Client: The surface my nanobody covers is a stretch of strands, nearby loops and a little helix on the PRC barrel domain of ribosome maturation factor RimM from Rhizorhabdus wittichii.

The target sequence is: PGEYYHVDLIGLPCLVDGAPVGVAAMVEDFGAGDVLEIEKPDGKRFMVPVAKAVTIEPDRLLIDPEFV

The starting nanobody is: QVQLQESGGGLVQAGGSLRLSCTTSGFTFSIVLLSWFRQAPGEEREFVGAIITPIDRTYYADSVKGRFTISRDNAKNTFYLQMNSLKTEDTAVYYCAARAIRRLPSGRFILEQYWGQGTQVTVSS

Modelled complex:
């Protein structure tokens, strides 16, 4: 339920309020839990905390807009 | 091997139209982002537009919005940049790029960027 493998997230589209903002490029644990790195269409990246900001669905990741 | 091949570049008068194509081949995993970039002599490479697959949502740089359109034909493994109302400042080498999943020897997946060789677009007054 709350578990996932990092490889399962790579490549999924990331959506904020139903609008795609990028794709999942990397998931890393920096010691305080997993962080998702999202690549925007222009190639720039930003990070969000997975536990607080990310809802995982089978074909997409929903990103809490408060963390964008 | 993985390849992106651009075509459709050439010389066109200002106000005219041109359609670029990018054919993808050799990908064993999903392409998740298809993009067009351009570079004029002496300038940095500039984002033109992109499509996130498979949801087909398109994005454009402000300088081309309303004039350029990205589309794709999955049956032909090809995506397009339709360029209308061309201006002399659109003169550049246009590159297609793909962000795709690649599996490393360790078994880990990453997103990797692939580039085409570029096609020249020249807009004359």
């Amino acid at each position: 339920p709350g578990e996932y493998y990092h490889v399962d997230l790579i490549g999924l589209p990331c959506l904020v309020d139903g609008a795609p903002v990028g794709v999942a490029a990397m998931v890393e644990d920096f010691g305080a839990g997993d962080v998702l790195e999202i690549e925007k269409p222009d190639g720039k990246r930003f990070m969000v905390p997975v536990a607080k900001a990310v809802t995982i669905e089978p074909d997409r990741l929903l990103i809490d807009p408060e963390f964008v | 091997q993985v390849q992106l091949q651009e075509s459709g570049g050439g010389l066109v008068q200002a106000g005219g139209s041109l359609r670029l194509s990018c054919t993808t081949s050799g990908f064993t995993f999903s392409i998740v982002l298809l993009s067009w970039f351009r570079q004029a002599p002496g300038e940095e490479r500039e984002f033109v537009g992109a499509i996130i697959t498979p949801i087909d949502r398109t994005y454009y740089a402000d300088s081309v919005k309303g004039r350029f359109t990205i589309s794709r034909d999955n049956a032909k493994n090809t995506f397009y940049l339709q360029m209308n109302s061309l201006k002399t400042e659109d003169t550049a080498v246009y590159y297609c790029a793909a962000r795709a999943i690649r599996r490393l020897p360790s078994g880990r997946f990453i997103l990797e960027q692939y580039w085409g060789q570029g096609t020249q677009v020249t807009v004359s007054s």

How do they meet?

Consultant: The structures and binding outcomes here all come from computation, not measurement. The nanobody lays mostly hydrophobic side chains over target Val7, Ile10, Gly11, Pro13, Pro20, Gly22, Val23, Ala25 and Pro41. Binder Tyr59 adds a hydrogen bond to the target backbone, while binder Arg99 and Arg108 form salt bridges with target Glu39 and Glu28, respectively. Each candidate is compared with the parent, meaning the best design up to that point.

Client: Is the Val32Trp candidate likely to gain or lose affinity for the target?

Consultant: It is predicted to lose a great deal. In the parent, Val32 of CDR1 rests against target Gly11 and Val23. With tryptophan, the nanobody has no reliable placement, so there are no new contacts to describe. A glycine lets a partner come very close to the backbone, and there is probably no room here for an indole ring. Valine stays.

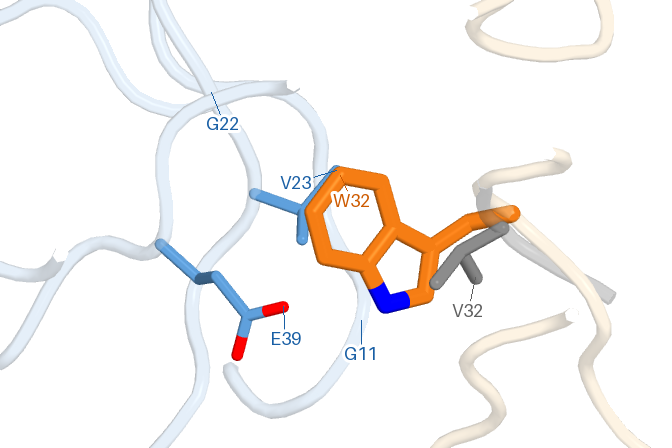
Val32Trp laid onto the parent's pose, with the old side chain in gray, the new one in orange, and target Gly11, Gly22, Val23 and Glu39 in blue. Dashes in these pictures mark polar contacts in a single prediction; some don't hold up in repeat predictions, and the text doesn't count them.

Client: Is the Leu111Ile candidate a stronger binder than the parent?

Consultant: No, it is modelled as far weaker. Leu111 in CDR3 lies against target Ile10 and Ala25, whereas the isoleucine candidate yields no trustworthy complex. The two side chains are the same size, but isoleucine branches nearer the backbone, which suggests that shape matters here. The parent is unchanged.

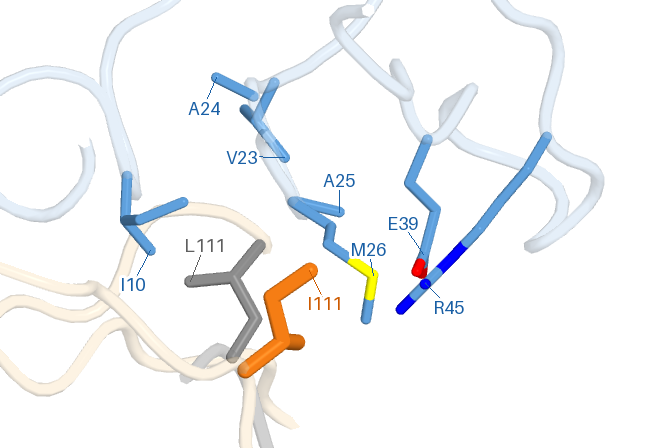
Leu111Ile laid onto the parent's pose, near target Ile10, Val23, Ala24 and Ala25.

Client: What does Phe109Leu do to binding?

Consultant: It strengthens predicted binding. Phe109 in CDR3 touches Val7 on the target helix, while leucine meets target Asp8 and Ile10. A smaller, more flexible hydrophobic group may settle beside that isoleucine more easily than a flat ring can. This candidate becomes the parent.

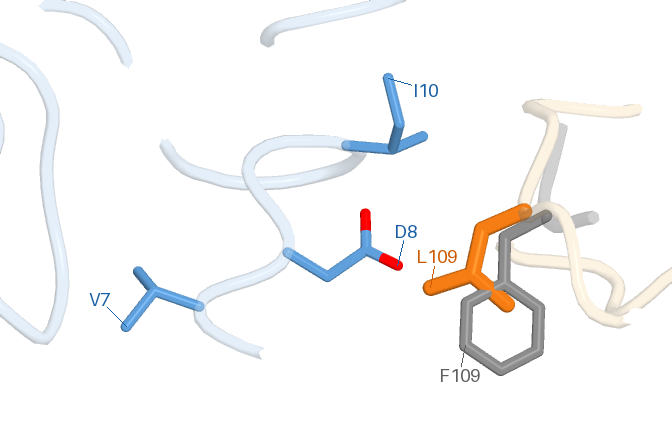
Phe109Leu with target Val7, Asp8 and Ile10.

Client: Would you expect Arg57Ala to raise or lower affinity?

Consultant: I expect it to raise affinity. Position 57 in CDR2 contacts target Pro20 as either arginine or alanine, so the contacts alone don't explain the gain. Arginine has no salt bridge there, and perhaps a methyl group supplies the useful packing without confining a long, charged chain. Ala57 is carried forward alongside Leu109.

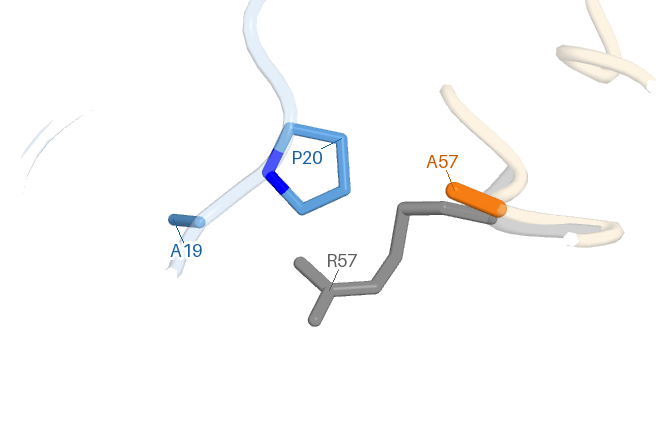
Arg57Ala beside target Ala19 and Pro20.

Client: Does Tyr59Ile make a stronger binder than this parent?

Consultant: No, a weaker one by prediction. Tyr59 in CDR2 hydrogen-bonds to the backbone of target Pro20 and leans on both Pro20 and Pro41. Isoleucine still touches those prolines and adds target Val21, but the hydrogen bond is gone. Elsewhere, binder Ile55 parts from target Pro20, and binder Leu111 from target Ile10. The added nonpolar contact apparently cannot repay those losses, so tyrosine remains.

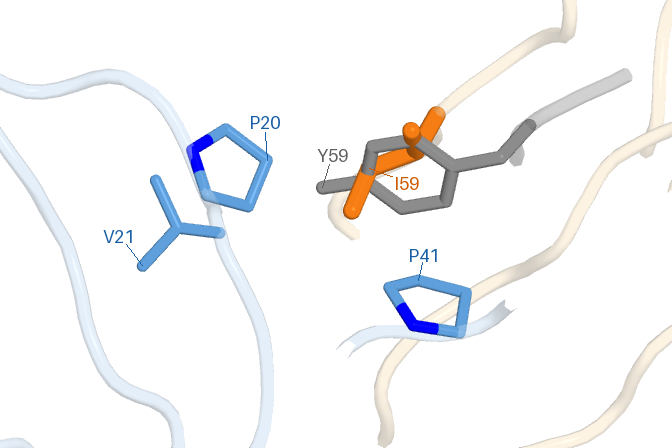
Tyr59Ile with target Pro20, Val21 and Pro41.

Client: How does the Leu33Gly mutation affect binding?

Consultant: It sharply weakens computed binding. Leu33 in CDR1 sits against Pro41 in a target loop, and glycine makes no lasting contact with the target. Removing the side chain probably leaves a gap beside the proline ring, and may also loosen CDR1. The parent keeps leucine.

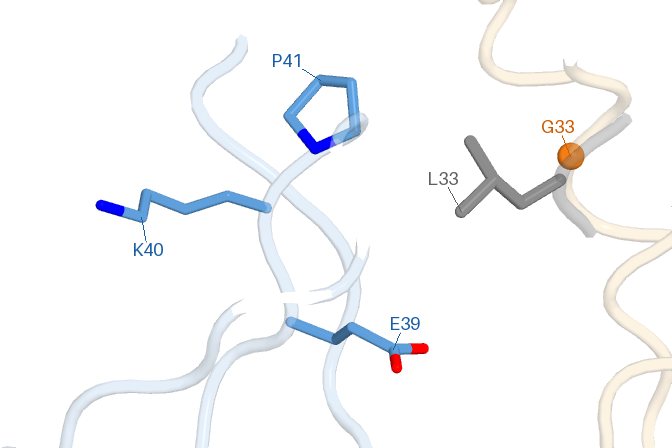
Leu33Gly near target Glu39, Lys40 and Pro41.

Client: Assess whether Leu111Asn is likely to gain or lose affinity.

Consultant: The prediction is a large loss. Asparagine forms a hydrogen bond to the backbone of target Ala25, but gives up leucine's packing against Ile10 and Ala25. The salt bridge from binder Arg108 to target Glu28 disappears too. A polar amide seems a poor cover for this nonpolar patch, even when it finds a bonding partner. The mutation is dropped.

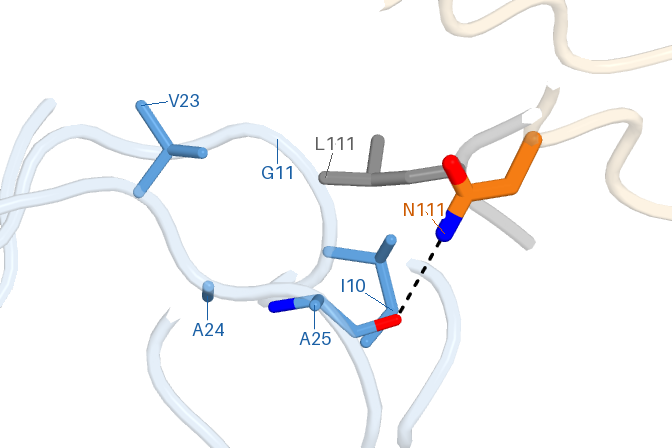
Leu111Asn with target Ile10, Gly11, Val23, Ala24 and Ala25.

Client: Is the Leu109Val candidate a stronger binder than the parent?

Consultant: No, the two are modelled as about equal. In the current parent, Leu109 touches target Val7 and Ile10, and valine reaches both as well. This spot appears content with either aliphatic side chain. With nothing gained, leucine stays.

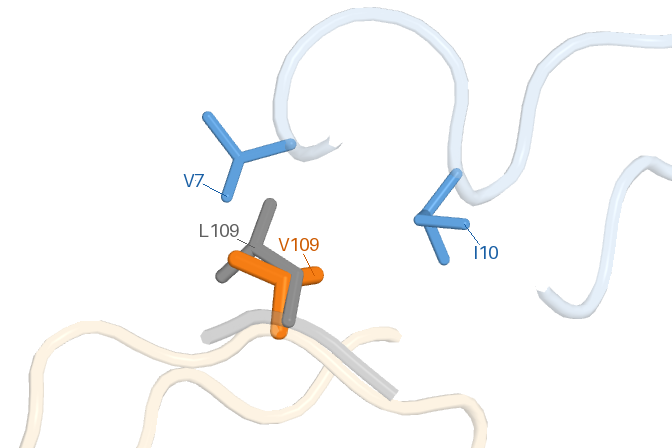
Leu109Val beside target Val7 and Ile10.

Client: What does Leu33Ile do to binding?

Consultant: Nothing notable; predicted binding holds steady. Isoleucine preserves leucine's contact with target Pro41 and adds Val23, while binder Ile52 also picks up target Pro41. Taken with the glycine result, this suggests that position 33 needs hydrophobic bulk but is relaxed about branching. The extra contacts bring no clear benefit, and the parent stands.

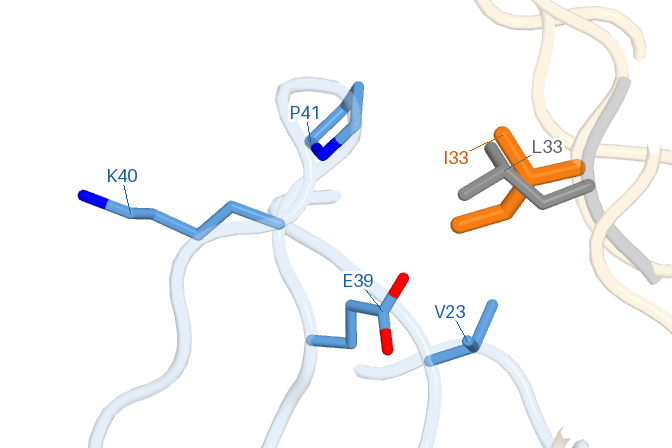
Leu33Ile with target Val23, Glu39, Lys40 and Pro41.

Client: Is affinity likely to rise or fall with Ile52Leu?

Consultant: It is expected to fall steeply. Ile52 in CDR2 lies over Gly22 on a target strand, and with leucine the binding arrangement becomes uncertain. My inference is that fitting against bare backbone takes a particular shape, which moving the branch point spoils. Isoleucine is retained.

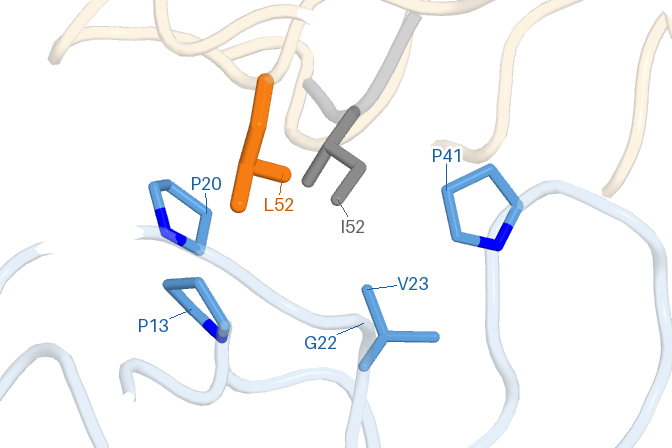
Ile52Leu among target Pro13, Pro20, Gly22, Val23 and Pro41.

Client: Does the Ile110Val candidate bind more strongly than the parent?

Consultant: No, its computed binding is much the same. Ile110 in CDR3 only grazes target Ile10, and valine has no consistent contact. Binder Arg99 stops packing against target Glu39, and binder Arg108 loses its salt bridge to target Glu28. That bridge therefore looks dispensable, and is unlikely to account by itself for the Leu111Asn result. The parent stays as it is.

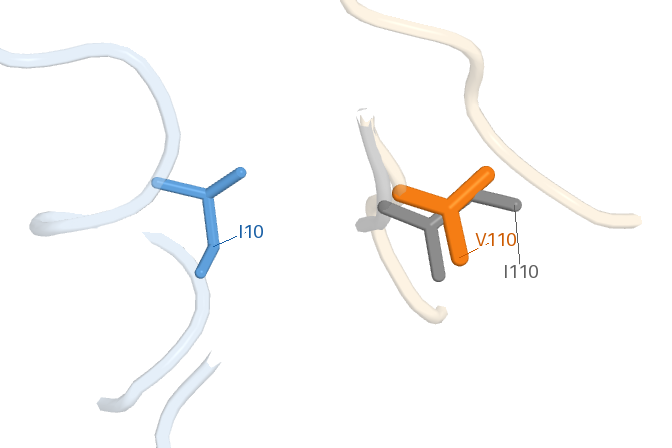
Ile110Val beside target Ile10.

Client: What does Leu111Ile do to binding now that the parent carries Leu109 and Ala57?

Consultant: It again weakens predicted binding severely. This time isoleucine is seen against target Ile10 and Ala25, the same partners leucine has, so the contacts don't reveal the cause. A large loss in both backgrounds does support the idea that leucine's exact shape matters. Leu111 is kept.

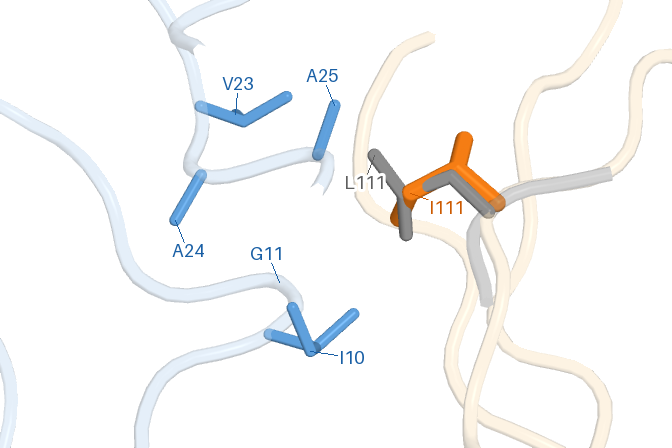
Leu111Ile with target Ile10, Gly11, Val23, Ala24 and Ala25.

Client: Is the Pro54Ala candidate likely to gain or lose affinity?

Consultant: It is predicted to gain. Pro54 in CDR2 has no stable contact with the target, whereas alanine settles against target Pro13. Releasing proline's constraint on the backbone may let the loop bring a methyl group up to that ring. Binder Ile101 loses touch with target Gly11, yet the candidate comes out ahead and becomes the parent.

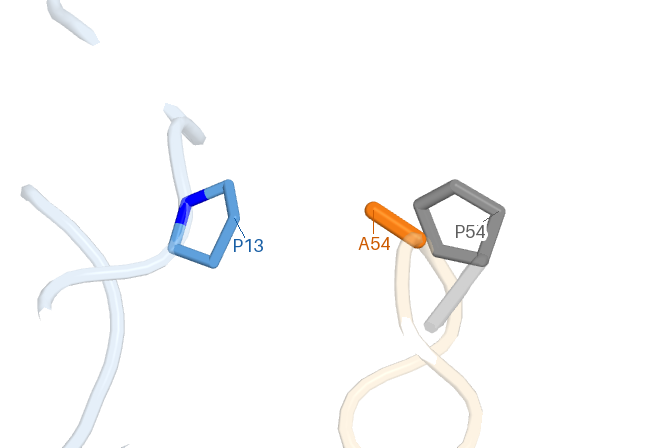
Pro54Ala beside target Pro13.

Client: Is Arg102Val a stronger binder than that parent?

Consultant: No, it is computed to be equivalent. Neither arginine nor valine at this CDR3 position engages the target in a sustained way, which probably explains why removing the charge matters so little. Arginine remains.

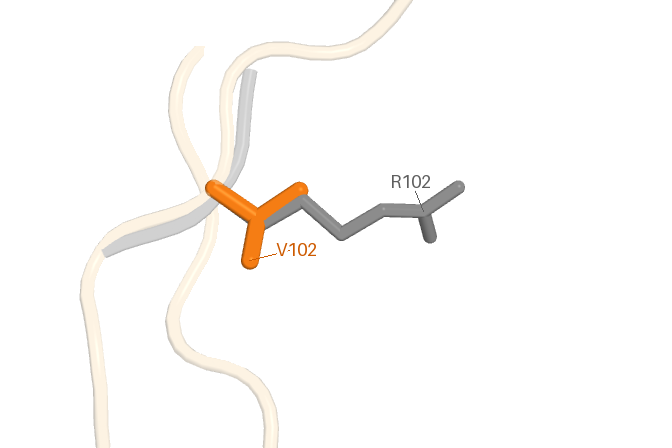
Arg102Val, with no target residue close enough to be drawn.

Client: What effect does Ile55Val have on binding?

Consultant: It strengthens modelled binding. Both side chains at this CDR2 position touch target Pro13 and Pro20, and the differences lie elsewhere. Target Val23 gains contact with binder Val32 and loses it with binder Ile52, while binder Tyr59 stops packing against target Pro20 but keeps its hydrogen bond. Trimming a carbon may let the loops seat more comfortably, though the contacts don't establish that. Val55 joins the parent.

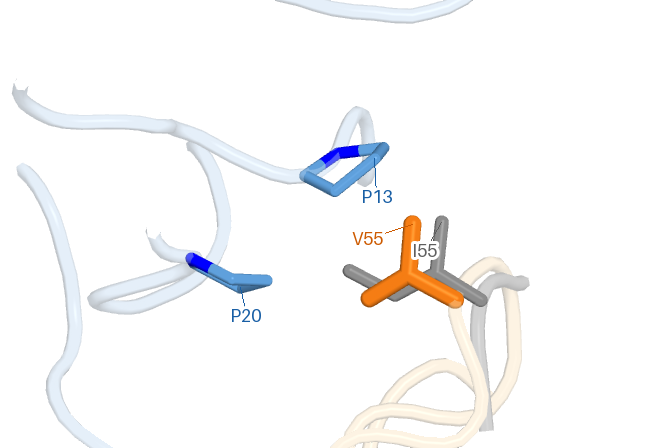
Ile55Val with target Pro13 and Pro20.

Client: With Val55 in place, is Arg102Val likely to gain or lose affinity?

Consultant: Likely neither; predicted affinity holds. Position 102 still makes no persistent contact with either side chain, so the change in CDR2 seems to give it no new role. The mutation is not adopted.

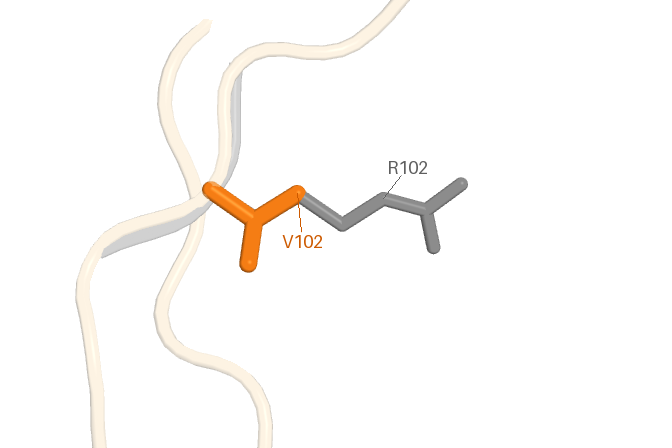
Arg102Val on the nanobody, with no target residue near enough to appear.

Client: Which design is best overall?

Consultant: The one carrying Pro54Ala, Ile55Val, Arg57Ala and Phe109Leu. It is predicted to bind far better than the starting nanobody, and its interface is modelled with confidence.

Its sequence is: QVQLQESGGGLVQAGGSLRLSCTTSGFTFSIVLLSWFRQAPGEEREFVGAIITAVDATYYADSVKGRFTISRDNAKNTFYLQMNSLKTEDTAVYYCAARAIRRLPSGRLILEQYWGQGTQVTVSS

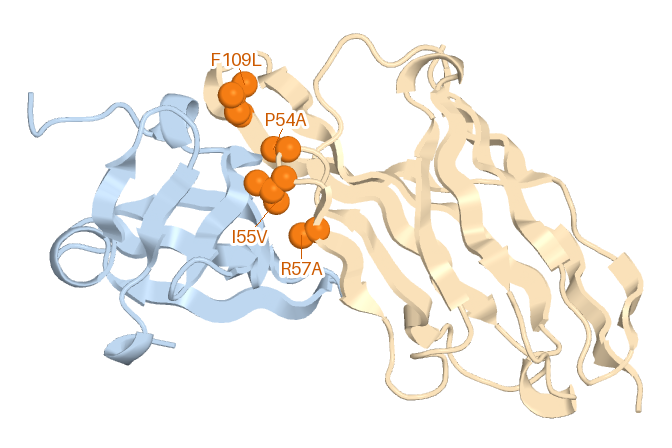
The whole final complex, with the target in pale blue, the binder in pale orange, and the side chains that differ from the start as orange spheres.

Client: What does this target want from a binder?

Consultant: The predictions favor closely fitted nonpolar side chains over its prolines, glycines and aliphatic residues. The binder positions that appear to carry the interface are Val32 on target Gly11 and Val23, Ile52 on target Gly22, Leu111 on target Ile10 and Ala25, and leucine or isoleucine at 33 on target Pro41. Tyrosine is favored at 59, where it both covers target Pro41 and bonds to the Pro20 backbone.

Around these, the predictions prefer modest size: alanine at binder positions 54 and 57 and valine at 55, facing target Pro13 and Pro20, and leucine or valine at 109, facing target Val7 and Ile10. Binder positions 102 and 110 tolerate valine. Binder Phe47 and Ala50 also contact target Pro41, and both salt bridges are present in the final design, but no mutation tests those residues directly.

The changes to avoid, by these predictions, are a bulky ring at 32, a missing side chain at 33, loss of the hydrogen-bonding ring at 59, and a polar amide at 111. Leucine and isoleucine should not be assumed interchangeable either: the swap is tolerated at 33, but carries a heavy predicted cost at 52 and 111.